The target was a PE-PGRS family protein from Streptomyces, possibly just one domain of it. Its site was a set of strands and their adjoining loops, met by two helices of a 73-residue minibinder.

Target sequence: MFPNSPLITFEKKGSHVRAWINGSTALSAAGTSERNHRYGYLTTPLRQRGLECTVEFGLSDYFVRAELPDDSSLVISPPQERPLGDTEPVEGWTVQRHRHSPPQVYELIYDSEPNGPDARHGGDVQTLLAAIDERLDQLGVPPRQKQERSADELAAGTVLYRAGFVPAVAFGGEDYYRLPSTMTDPAEQRVVVTRAFDLLQAEGFNVSCDPGLLDPSLSLARSYGMSLGDRLGHLAQSVQGATHTGEAVAALSELTAPGDGVLQRVVEVLDTTADWWEGMGGTADQRYADRLRLIAEDLGSYTAELQSIRNDLADRHIPHPEKGQAVSSRVSAALASSPSADQRTVPVGVPAEPSTRAVPPPARPSSAPGR

Starting binder: MDEEDEKEFEYIMRIFRKDMYYLLFRFEKAIERGDVDGIKKVFQLFELIVKFHEERMKEFFEKVERKEREERR

The two are predicted to dock like this:
């Protein structure tokens, strides 16, 4: 088992392809991932509200129990006598709330089994969850919060996203990824899945895949180059390591530069994408094109504000009071016994110490990514 | 009793049966863990469930008796 390493699983369901990221629980190591997944559509929404819950198994029945903050218990029950591993649709649900200590509670929240007050809904999970959510809201239980994903889970999701997978949510609230629903050609699916599989493995993830989804004749054609996002991430890292305000401001200068700054280029991509989709000719395509253009306008306005902030911050041109003292002192002490550093300067009438050292190009921080 | 009353009776008994199965699971788990406080809590819940079931059955039979008196008029 690889502790804290997510397992990514590619599976084929009919003509469609799905990918799952199973957090830090190893799917194949447990041999129980199907069982955990089976009840996740009930337990995940409850856990997203901060509730501790369990699936309890008996001889022929199971139930989901959640402890509420007021010391009552919420109990979700399928019809009696369903065997473990039963794959048939649940035909109805009962939800009860009990509190044994005063003030005692005995409450039926929902019952869609035959002859119950909610029988017309049958086994519909969305109606079940809506009834539970309504009652939990009335009881003051905090609204659902998605569990924070680890950095590894986010990285795996980014690979899937860039490969063309679409984020999706199963009917029980569980997140997954899918190929576009119209991508039904098995050969096209194999190309995309093989590429994603190879990239995930190269990044060190545990990956499992249905055999028919891989094309072993495809070579790993991974081309190593930093993504544009990675290059921007290096700007953030350079700010964290900055010992002078000028270094921190340089990152804002890269973002806000007139004409060729990162934000200007993002606006250009959005407008170009809008124009392209408008050319597809559909009514929905036009609406998305219009939305992209509105976003581009708003970003342009924020860019102007960021330019103003950058200019104001640039005028505070000093070392960092903690980091600048420690780092500058180590470097300055090493250099202080040197001859006066010959500096290339461009003063207008201001003499500087003579310097034979060439002034570096006016480049952004040395780790500046590609444009 | 008519067909609607029979369905209501079946419903009341189904809920009581579910409650009894839930209590059995809770007792079993508390005993397995040696959780004396858990056993006490489940016993208190059992008493509560029996109380509500008795009240519901009383209301049901009172309703049936009222309908039968009205039919005799």
């Amino acid at each position: 088992m690889f502790p804290n390493s997510p397992l990514i699983t590619f599976e084929k369901k009919g003509s469609h392809v799905r990918a799952w990221i199973n957090g830090s629980t190893a799917l194949s190591a447990a041999g129980t991932s199907e069982r955990n997944h089976r009840y996740g559509y009930l337990t995940t929404p409850l856990r997203q509200r901060g509730l501790e819950c369990t699936v309890e198994f008996g001889l022929s029945d199971y139930f989901v129990r959640a402890e509420l903050p007021d010391d009552s218990s919420l109990v979700i029950s399928p019809p009696q006598e369903r065997p473990l591993g039963d794959t048939e649709p649940v035909e109805g649900w009962t939800v009860q709330r009990h509190r044994h200590s005063p003030p005692q509670v005995y409450e039926l929240i929902y019952d869609s089994e035959p002859n119950g007050p909610d029988a017309r809904h049958g086994g519909d999970v969305q109606t079940l969850l809506a009834a539970i959510d309504e009652r939990l809201d009335q009881l003051g239980v905090p609204p659902r919060q998605k569990q924070e994903r680890s950095a590894d889970e986010l990285a795996a999701g980014t690979v899937l996203y860039r490969a063309g997978f679409v984020p999706a949510v199963a009917f029980g609230g569980e997140d997954y990824y899918r190929l576009p629903s119209t991508m039904t050609d098995p050969a096209e699916q194999r190309v995309v899945v093989t590429r994603a599989f190879d990239l995930l493995q190269a990044e060190g993830f545990n990956v499992s895949c249905d055999p028919g989804l891989l094309d072993p004749s495809l070579s790993l054609a991974r081309s190593y180059g930093m993504s544009l996002g990675d290059r921007l991430g290096h700007l953030a890292q350079s700010v964290q390591g900055a010992t002078h305000t000028g270094e921190a401001v340089a990152a804002l200068s890269e973002l806000t530069a007139p004409g060729d700054g990162v934000l200007q280029r993002v606006v250009e991509v959005l407008d170009t994408t809008a124009d392209w989709w408008e050319g597809m000719g559909g009514t929905a395509d036009q609406r998305y094109a219009d939305r992209l253009r509105l976003i581009a306008e708003d970003l342009g306005s924020y860019t102007a504000e960021l330019q103003s902030i950058r200019n104001d911050l640039a005028d505070r041109h000093i070392p960092h009071p903690e980091k600048g003292q420690a780092v500058s002192s180590r470097v300055s002490a090493a250099l202080a016994s040197s001859p006066s550093a010959d500096q290339r300067t461009v003063p207008v009438g201001v003499p500087a110490e003579p310097s034979t050292r060439a002034v570096p190009p006016p480049a952004r921080p040395s780790s500046a990514p590609g444009r | 009793m008519d067909e609607e009353d029979e369905k209501e009776f079946e419903y009341i008994m189904r809920i009581f049966r579910k409650d009894m199965y839930y209590l059995l699971f809770r007792f079993e788990k508390a005993i397995e863990r040696g959780d004396v406080d858990g056993i006490k809590k489940v016993f208190q819940l059992f008493e509560l469930i029996v109380k509500f079931h008795e009240e519901r059955m009383k209301e049901f039979f009172e309703k049936v008796e009222r309908k039968e008196r009205e039919e005799r008029r």

All structures and binding changes here were computational predictions, not observations. Each round changed the best design so far, called the parent.

Round 1 made K18A in the binder's first helix, where Lys18 formed a salt bridge with target Glu113, hydrogen-bonded to the Pro78 backbone and packed on Thr94. Carrying K18A, the modelled complex appeared less stable than the parent's. No reliable pose emerged, but alanine lacks both the reach and the charge for those contacts. The parent stayed.

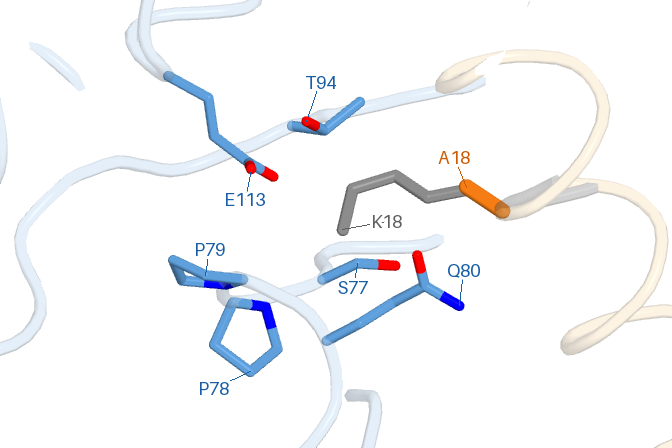
K18A, overlaid on the parent's pose near target Pro78, Thr94 and Glu113, with the old side chain gray, the new orange and target residues blue. These views use one predicted model apiece and draw its polar contacts as dashes; the description keeps to bonds found in a majority of the models.

Round 2 combined K18N, Y21V and R56K. Besides Lys18, this replaced Tyr21, which rested on target Gln80, and the second helix's Arg56, which grazed target Tyr106. Their predicted effect was to weaken binding, so they were dropped. The placement was uncertain, though losing the lysine again was a plausible cause.

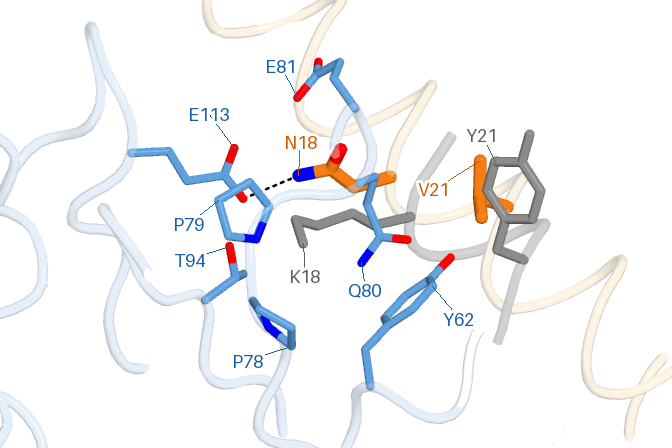
K18N and Y21V near target Pro78, Gln80, Thr94 and Glu113.

Round 3 made Y21D, F25W and K41N. Tyr21 lay against target Gln80, Phe25 against Phe57, Gly58, Asp61 and Phe63, and Lys41 against His100. Taken as a whole, the variant was predicted to bind more tightly and became the parent. Asp21 hydrogen-bonded to target Ser60 and packed on Leu59, Trp25 reached Glu56 and Arg65 while bonding to the Phe57 backbone, and Asn41 bonded to His100. The added hydrogen bonds may have helped, but no single change could be credited.

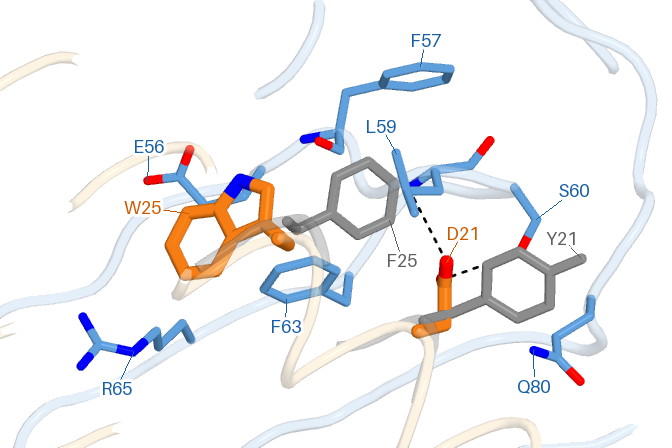
F25W and Y21D beside target Glu56, Leu59, Ser60, Phe63 and Arg65.

Round 4 paired K18Q with Y22N. Lys18 had by now added hydrogen bonds to target Ser77 and Thr94, while Tyr22 packed on Phe63, Arg65, Val75 and His98 and bonded to Arg65. I'd call the pair a heavy loser for predicted binding, and it was discarded. There was no dependable pose, but removing a charge and a broad ring together probably cost too much.

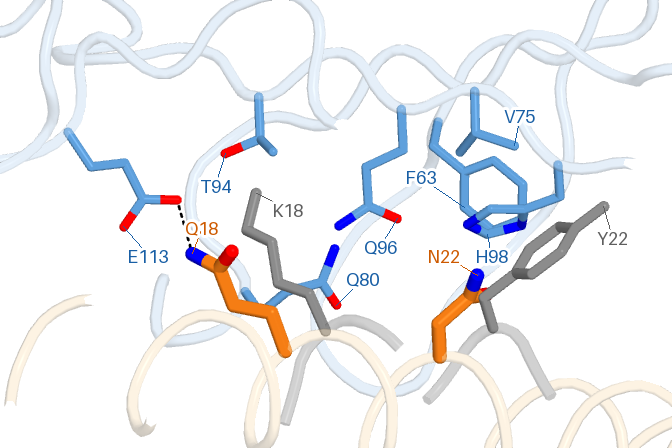
K18Q and Y22N near target Phe63, Val75, His98 and Glu113.

Round 5 made Y22E alone, replacing that same ring on target Phe63, Arg65, Val75 and His98. In the prediction, Y22E greatly impaired binding and left no credible pose. This parent apparently depended on the tyrosine's packing, and it was kept.

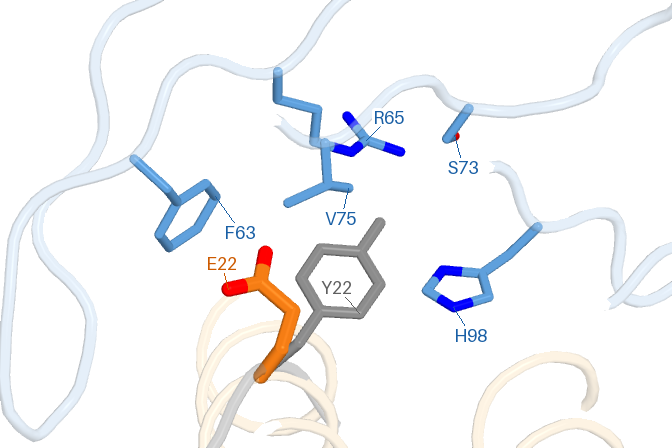
Y22E, overlaid on the parent's pose near target Phe63, Arg65, Val75 and His98.

Round 6 made Y11F, I15Q and Y22M. Tyr11 lay on target Leu108 and the loop from Asn115 to Pro117, Ile15 only brushed the strands, and Tyr22 sat as before. Computed binding strength seemed far lower than the parent's, and the variant was set aside. With no trustworthy pose, the loss of Tyr22 was only a suspect.

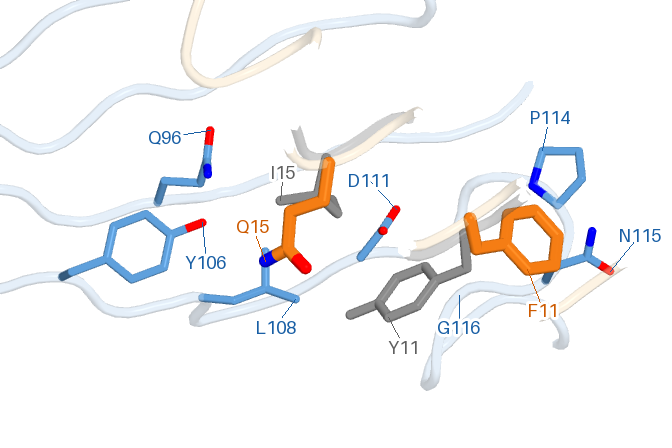
Y11F and I15Q, overlaid on the parent's pose near target Tyr106, Leu108 and Asn115.

Round 7 made I15V, R17E and Y22R. Ile15 had little contact, Arg17 just reached target Gln80, and Tyr22 covered the patch around Val75. Carrying these changes, the modelled complex appeared much less stable, so the parent stayed. The binder could not be placed reliably, though an arginine beside target Arg65 might have been repelled.

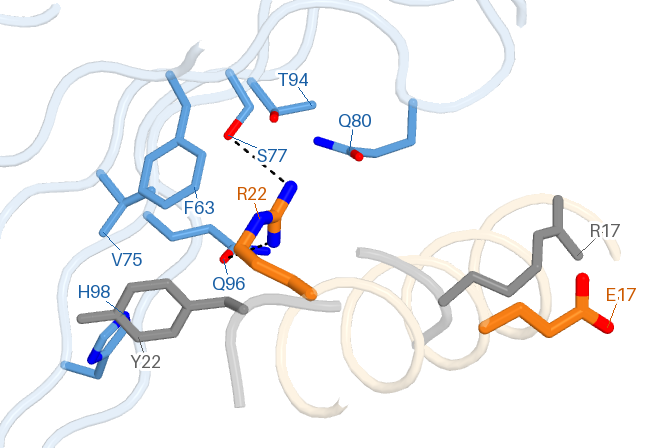
Y22R and R17E near target Phe63, Val75, Gln80 and His98.

Round 8 changed the second helix with L45S, L48N and F52V. Leu45 packed on target His98, Leu48 on Gln104 and Tyr106, and Phe52 on Tyr106. The expected effect was weaker binding, and none was kept. Ser45 hydrogen-bonded to target His100 and Asn48 to Gln104, while Val52 still touched Tyr106. The new bonds probably did not repay the lost nonpolar bulk.

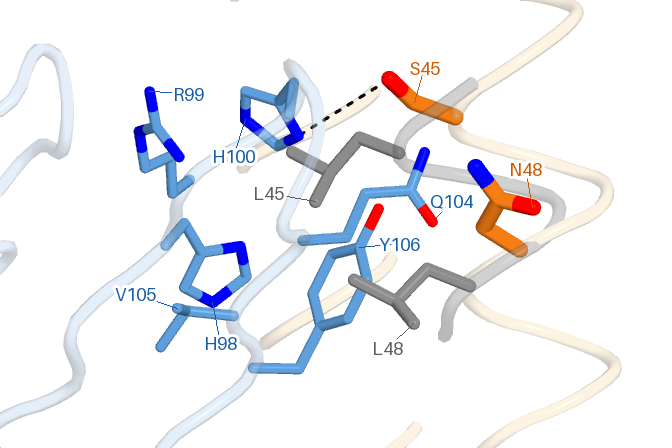
L48N and L45S beside target His98, His100, Gln104 and Tyr106.

Round 9 paired E28D with F52L. Glu28 skimmed target Leu59, and Phe52 leaned on Tyr106. Judged by the prediction, this variant might well bind less tightly, and it was dropped. No firm pose explained why, although rounds 8 and 9 had both removed a ring from against target Tyr106.

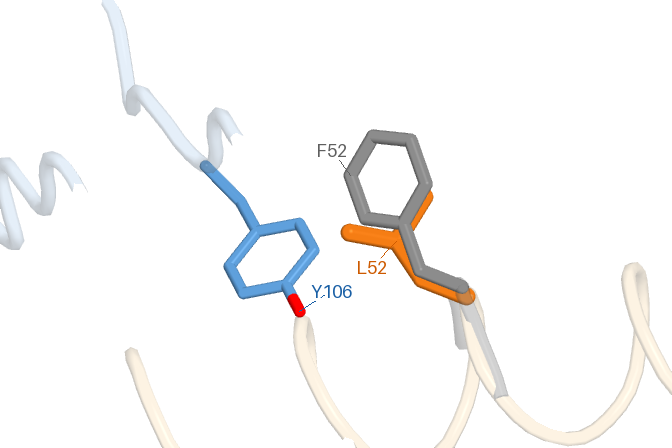
F52L beside target Tyr106.

Round 10 made Y11R, where the tyrosine had packed on target Leu108, Asn115, Gly116 and Pro117. I'd call Y11R a winner for predicted binding, and it entered the parent. Arg11 kept contact with target Asn115 and Gly116 and formed a salt bridge with Asp111, which the binder's Arg14 gave up. A long, positive side chain likely suited this acidic edge of the site.

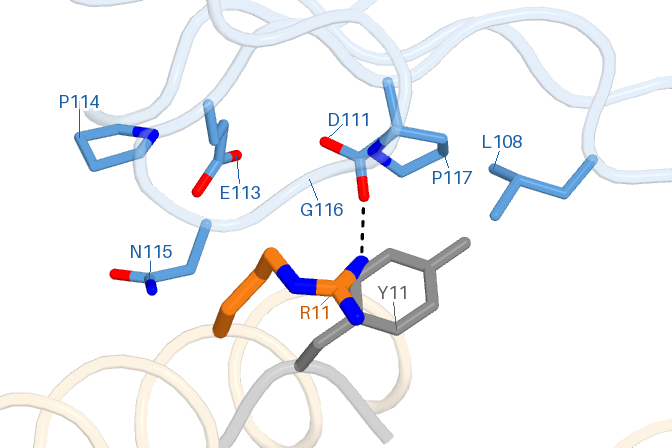
Y11R near target Asp111, Asn115 and Gly116.

Round 11 made R11H, D21N and W25Q. Arg11 paired with target Asp111, Asp21 bonded to the loop at Leu59 and Ser60, and Trp25 lay on Glu56, Phe63 and Arg65. Together they probably made no difference to predicted binding, so the parent stayed. The pose shifted: Asn21 lost its grip, but His11 bonded to target Asp111, Gln25 bonded to Gly58 and Asp61, and Arg14 regained its bridge to Asp111. Gains and losses may have cancelled.

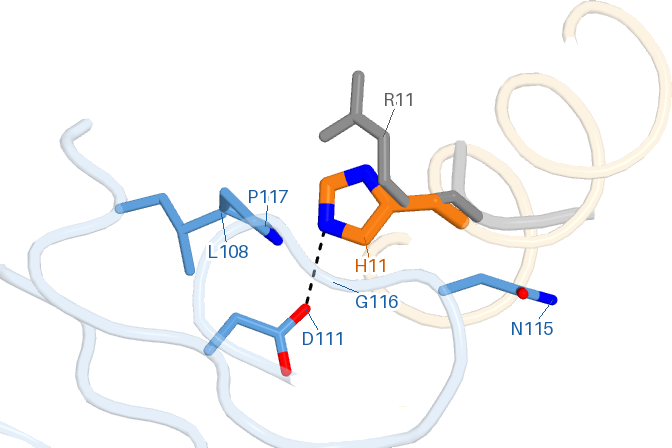
R11H near target Asp111, Asn115 and Pro117, with the old binder overlaid on the new pose.

Round 12 made D19A, removing a side chain that hydrogen-bonded to target Gln96, His98 and Tyr106. Computed binding strength seemed level with the parent's, and the change was not adopted. Ala19 still packed on target Tyr106, and the binder's Ile15 backbone bonded to Gln96. Perhaps the aspartate's bonds had only repaid the cost of stripping water from its charge.

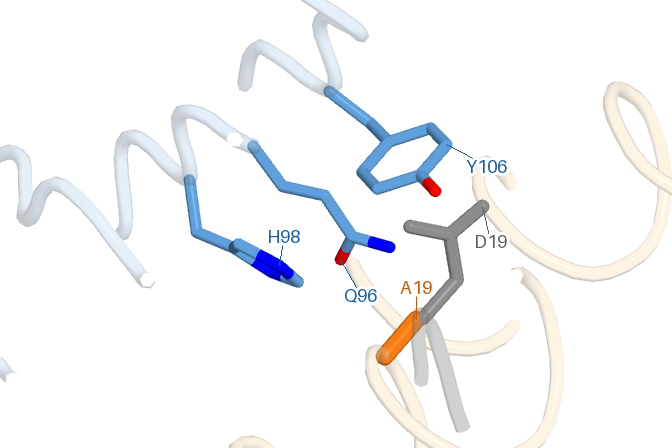
D19A beside target Gln96, His98 and Tyr106.

Round 13 made L45T, where the leucine now rested on target His100. Carrying L45T, the modelled complex appeared far less stable, and the parent was retained. Thr45 hardly reached target His98, Arg99 and Gln104, and some first-helix contacts slipped too. Threonine was probably too short for this spot, and its branching also suits helices poorly.

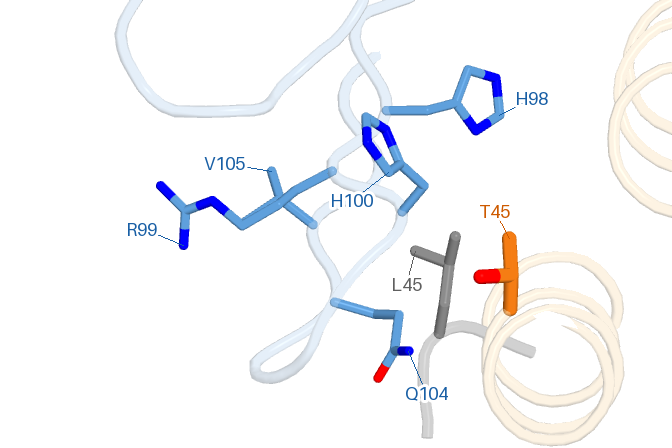
L45T near target His98, Arg99, His100 and Gln104.

Round 14 combined Y22E, L45H and I49V. Tyr22 packed on target Phe63, Ser73, Val75 and His98, Leu45 on His100, and Ile49 on His98 and Tyr106. Their predicted effect was to strengthen binding, and all three passed into the parent. Glu22 formed a salt bridge with target Arg65 and bonded to Ser73 and His100. His45 bonded to target His98, Gln104 and the Arg99 backbone, while Val49 kept Tyr106. Since Y22E alone had fared so poorly in an earlier parent, its value evidently depended on context, perhaps on His45 securing the neighbouring loop.

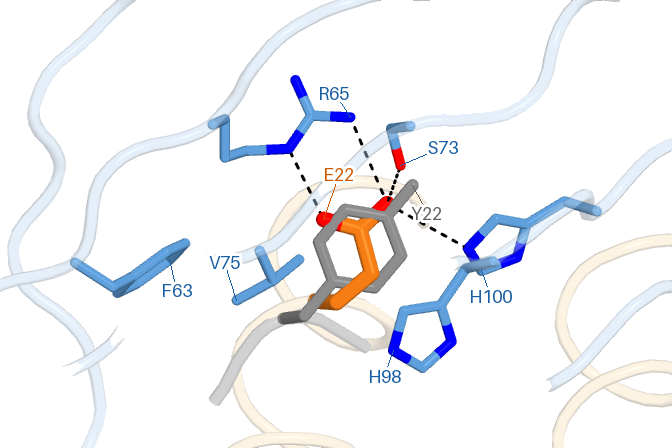
Y22E among target Arg65, Ser73, Val75, His98 and His100.

Round 15 paired D19A with L24Y. Asp19 bonded to target Gln96, His98 and Tyr106, and Leu24 touched Leu59. Taken together, they gave a variant predicted to bind more tightly, which became the parent. Ala19 packed on target Tyr106 and bonded through its backbone to Gln96, while Tyr24 covered both Gly58 and Leu59. The earlier neutral result for D19A pointed toward the larger ring, though L24Y was never tested alone.

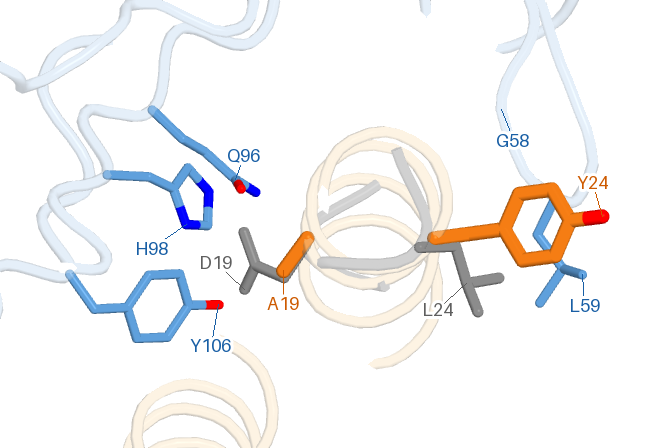
D19A and L24Y beside target Gly58, Leu59, Gln96 and Tyr106.

Round 16 made K7H, E22F and L48Q. Lys7 grazed target Asn115, Glu22 held Arg65, Ser73 and His100, and Leu48 packed on Gln104 and Tyr106. I'd call this set a loser for predicted binding, and it was discarded. His7 bonded to target Asn115 and Phe22 packed broadly, but the glutamate's polar links vanished and Gln48 lost Tyr106. Either loss could have been responsible.

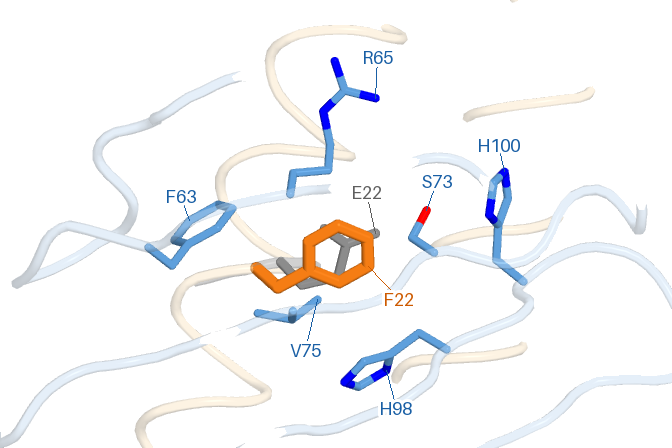
E22F among target Phe63, Arg65, Ser73, Val75 and His98.

The best design was therefore that of round 15, carrying Y11R, D19A, Y21D, Y22E, L24Y, F25W, K41N, L45H and I49V. It had a confidently modelled interface and was predicted to bind far better than the start.

Final binder: MDEEDEKEFERIMRIFRKAMDELYWRFEKAIERGDVDGIKNVFQHFELVVKFHEERMKEFFEKVERKEREERR

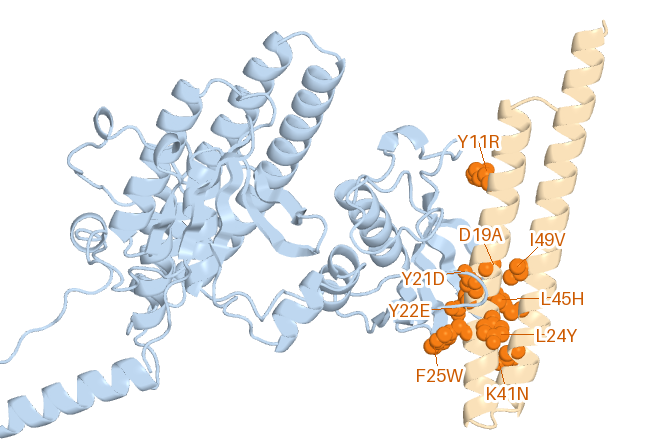
The final complex, with the target pale blue, the binder pale orange and side chains that differ from the start as orange spheres.

On the binder's first helix, the predictions favored positive side chains toward the target's acidic edge: Arg11 at Asp111, Arg14 at Glu113, and Lys18 nearby. Asp21, Tyr24 and Trp25 covered the target from Glu56 to Arg65, although polar substitutes at 21 and 25 were tolerated in a shifted pose. Position 19 could be small. Position 22 called for tyrosine in the early parents, and glutamate facing target Arg65 was favored only in a design that also carried His45 and Val49.

On the second helix, the predictions favored a sizeable residue at 45, with histidine bonding to target His98 and Gln104, and nonpolar Leu48, Val49 and Phe52 around target Tyr106. They argued against replacing Lys18, shrinking position 45, thinning the packing on Tyr106, or changing position 22 without regard to its neighbours.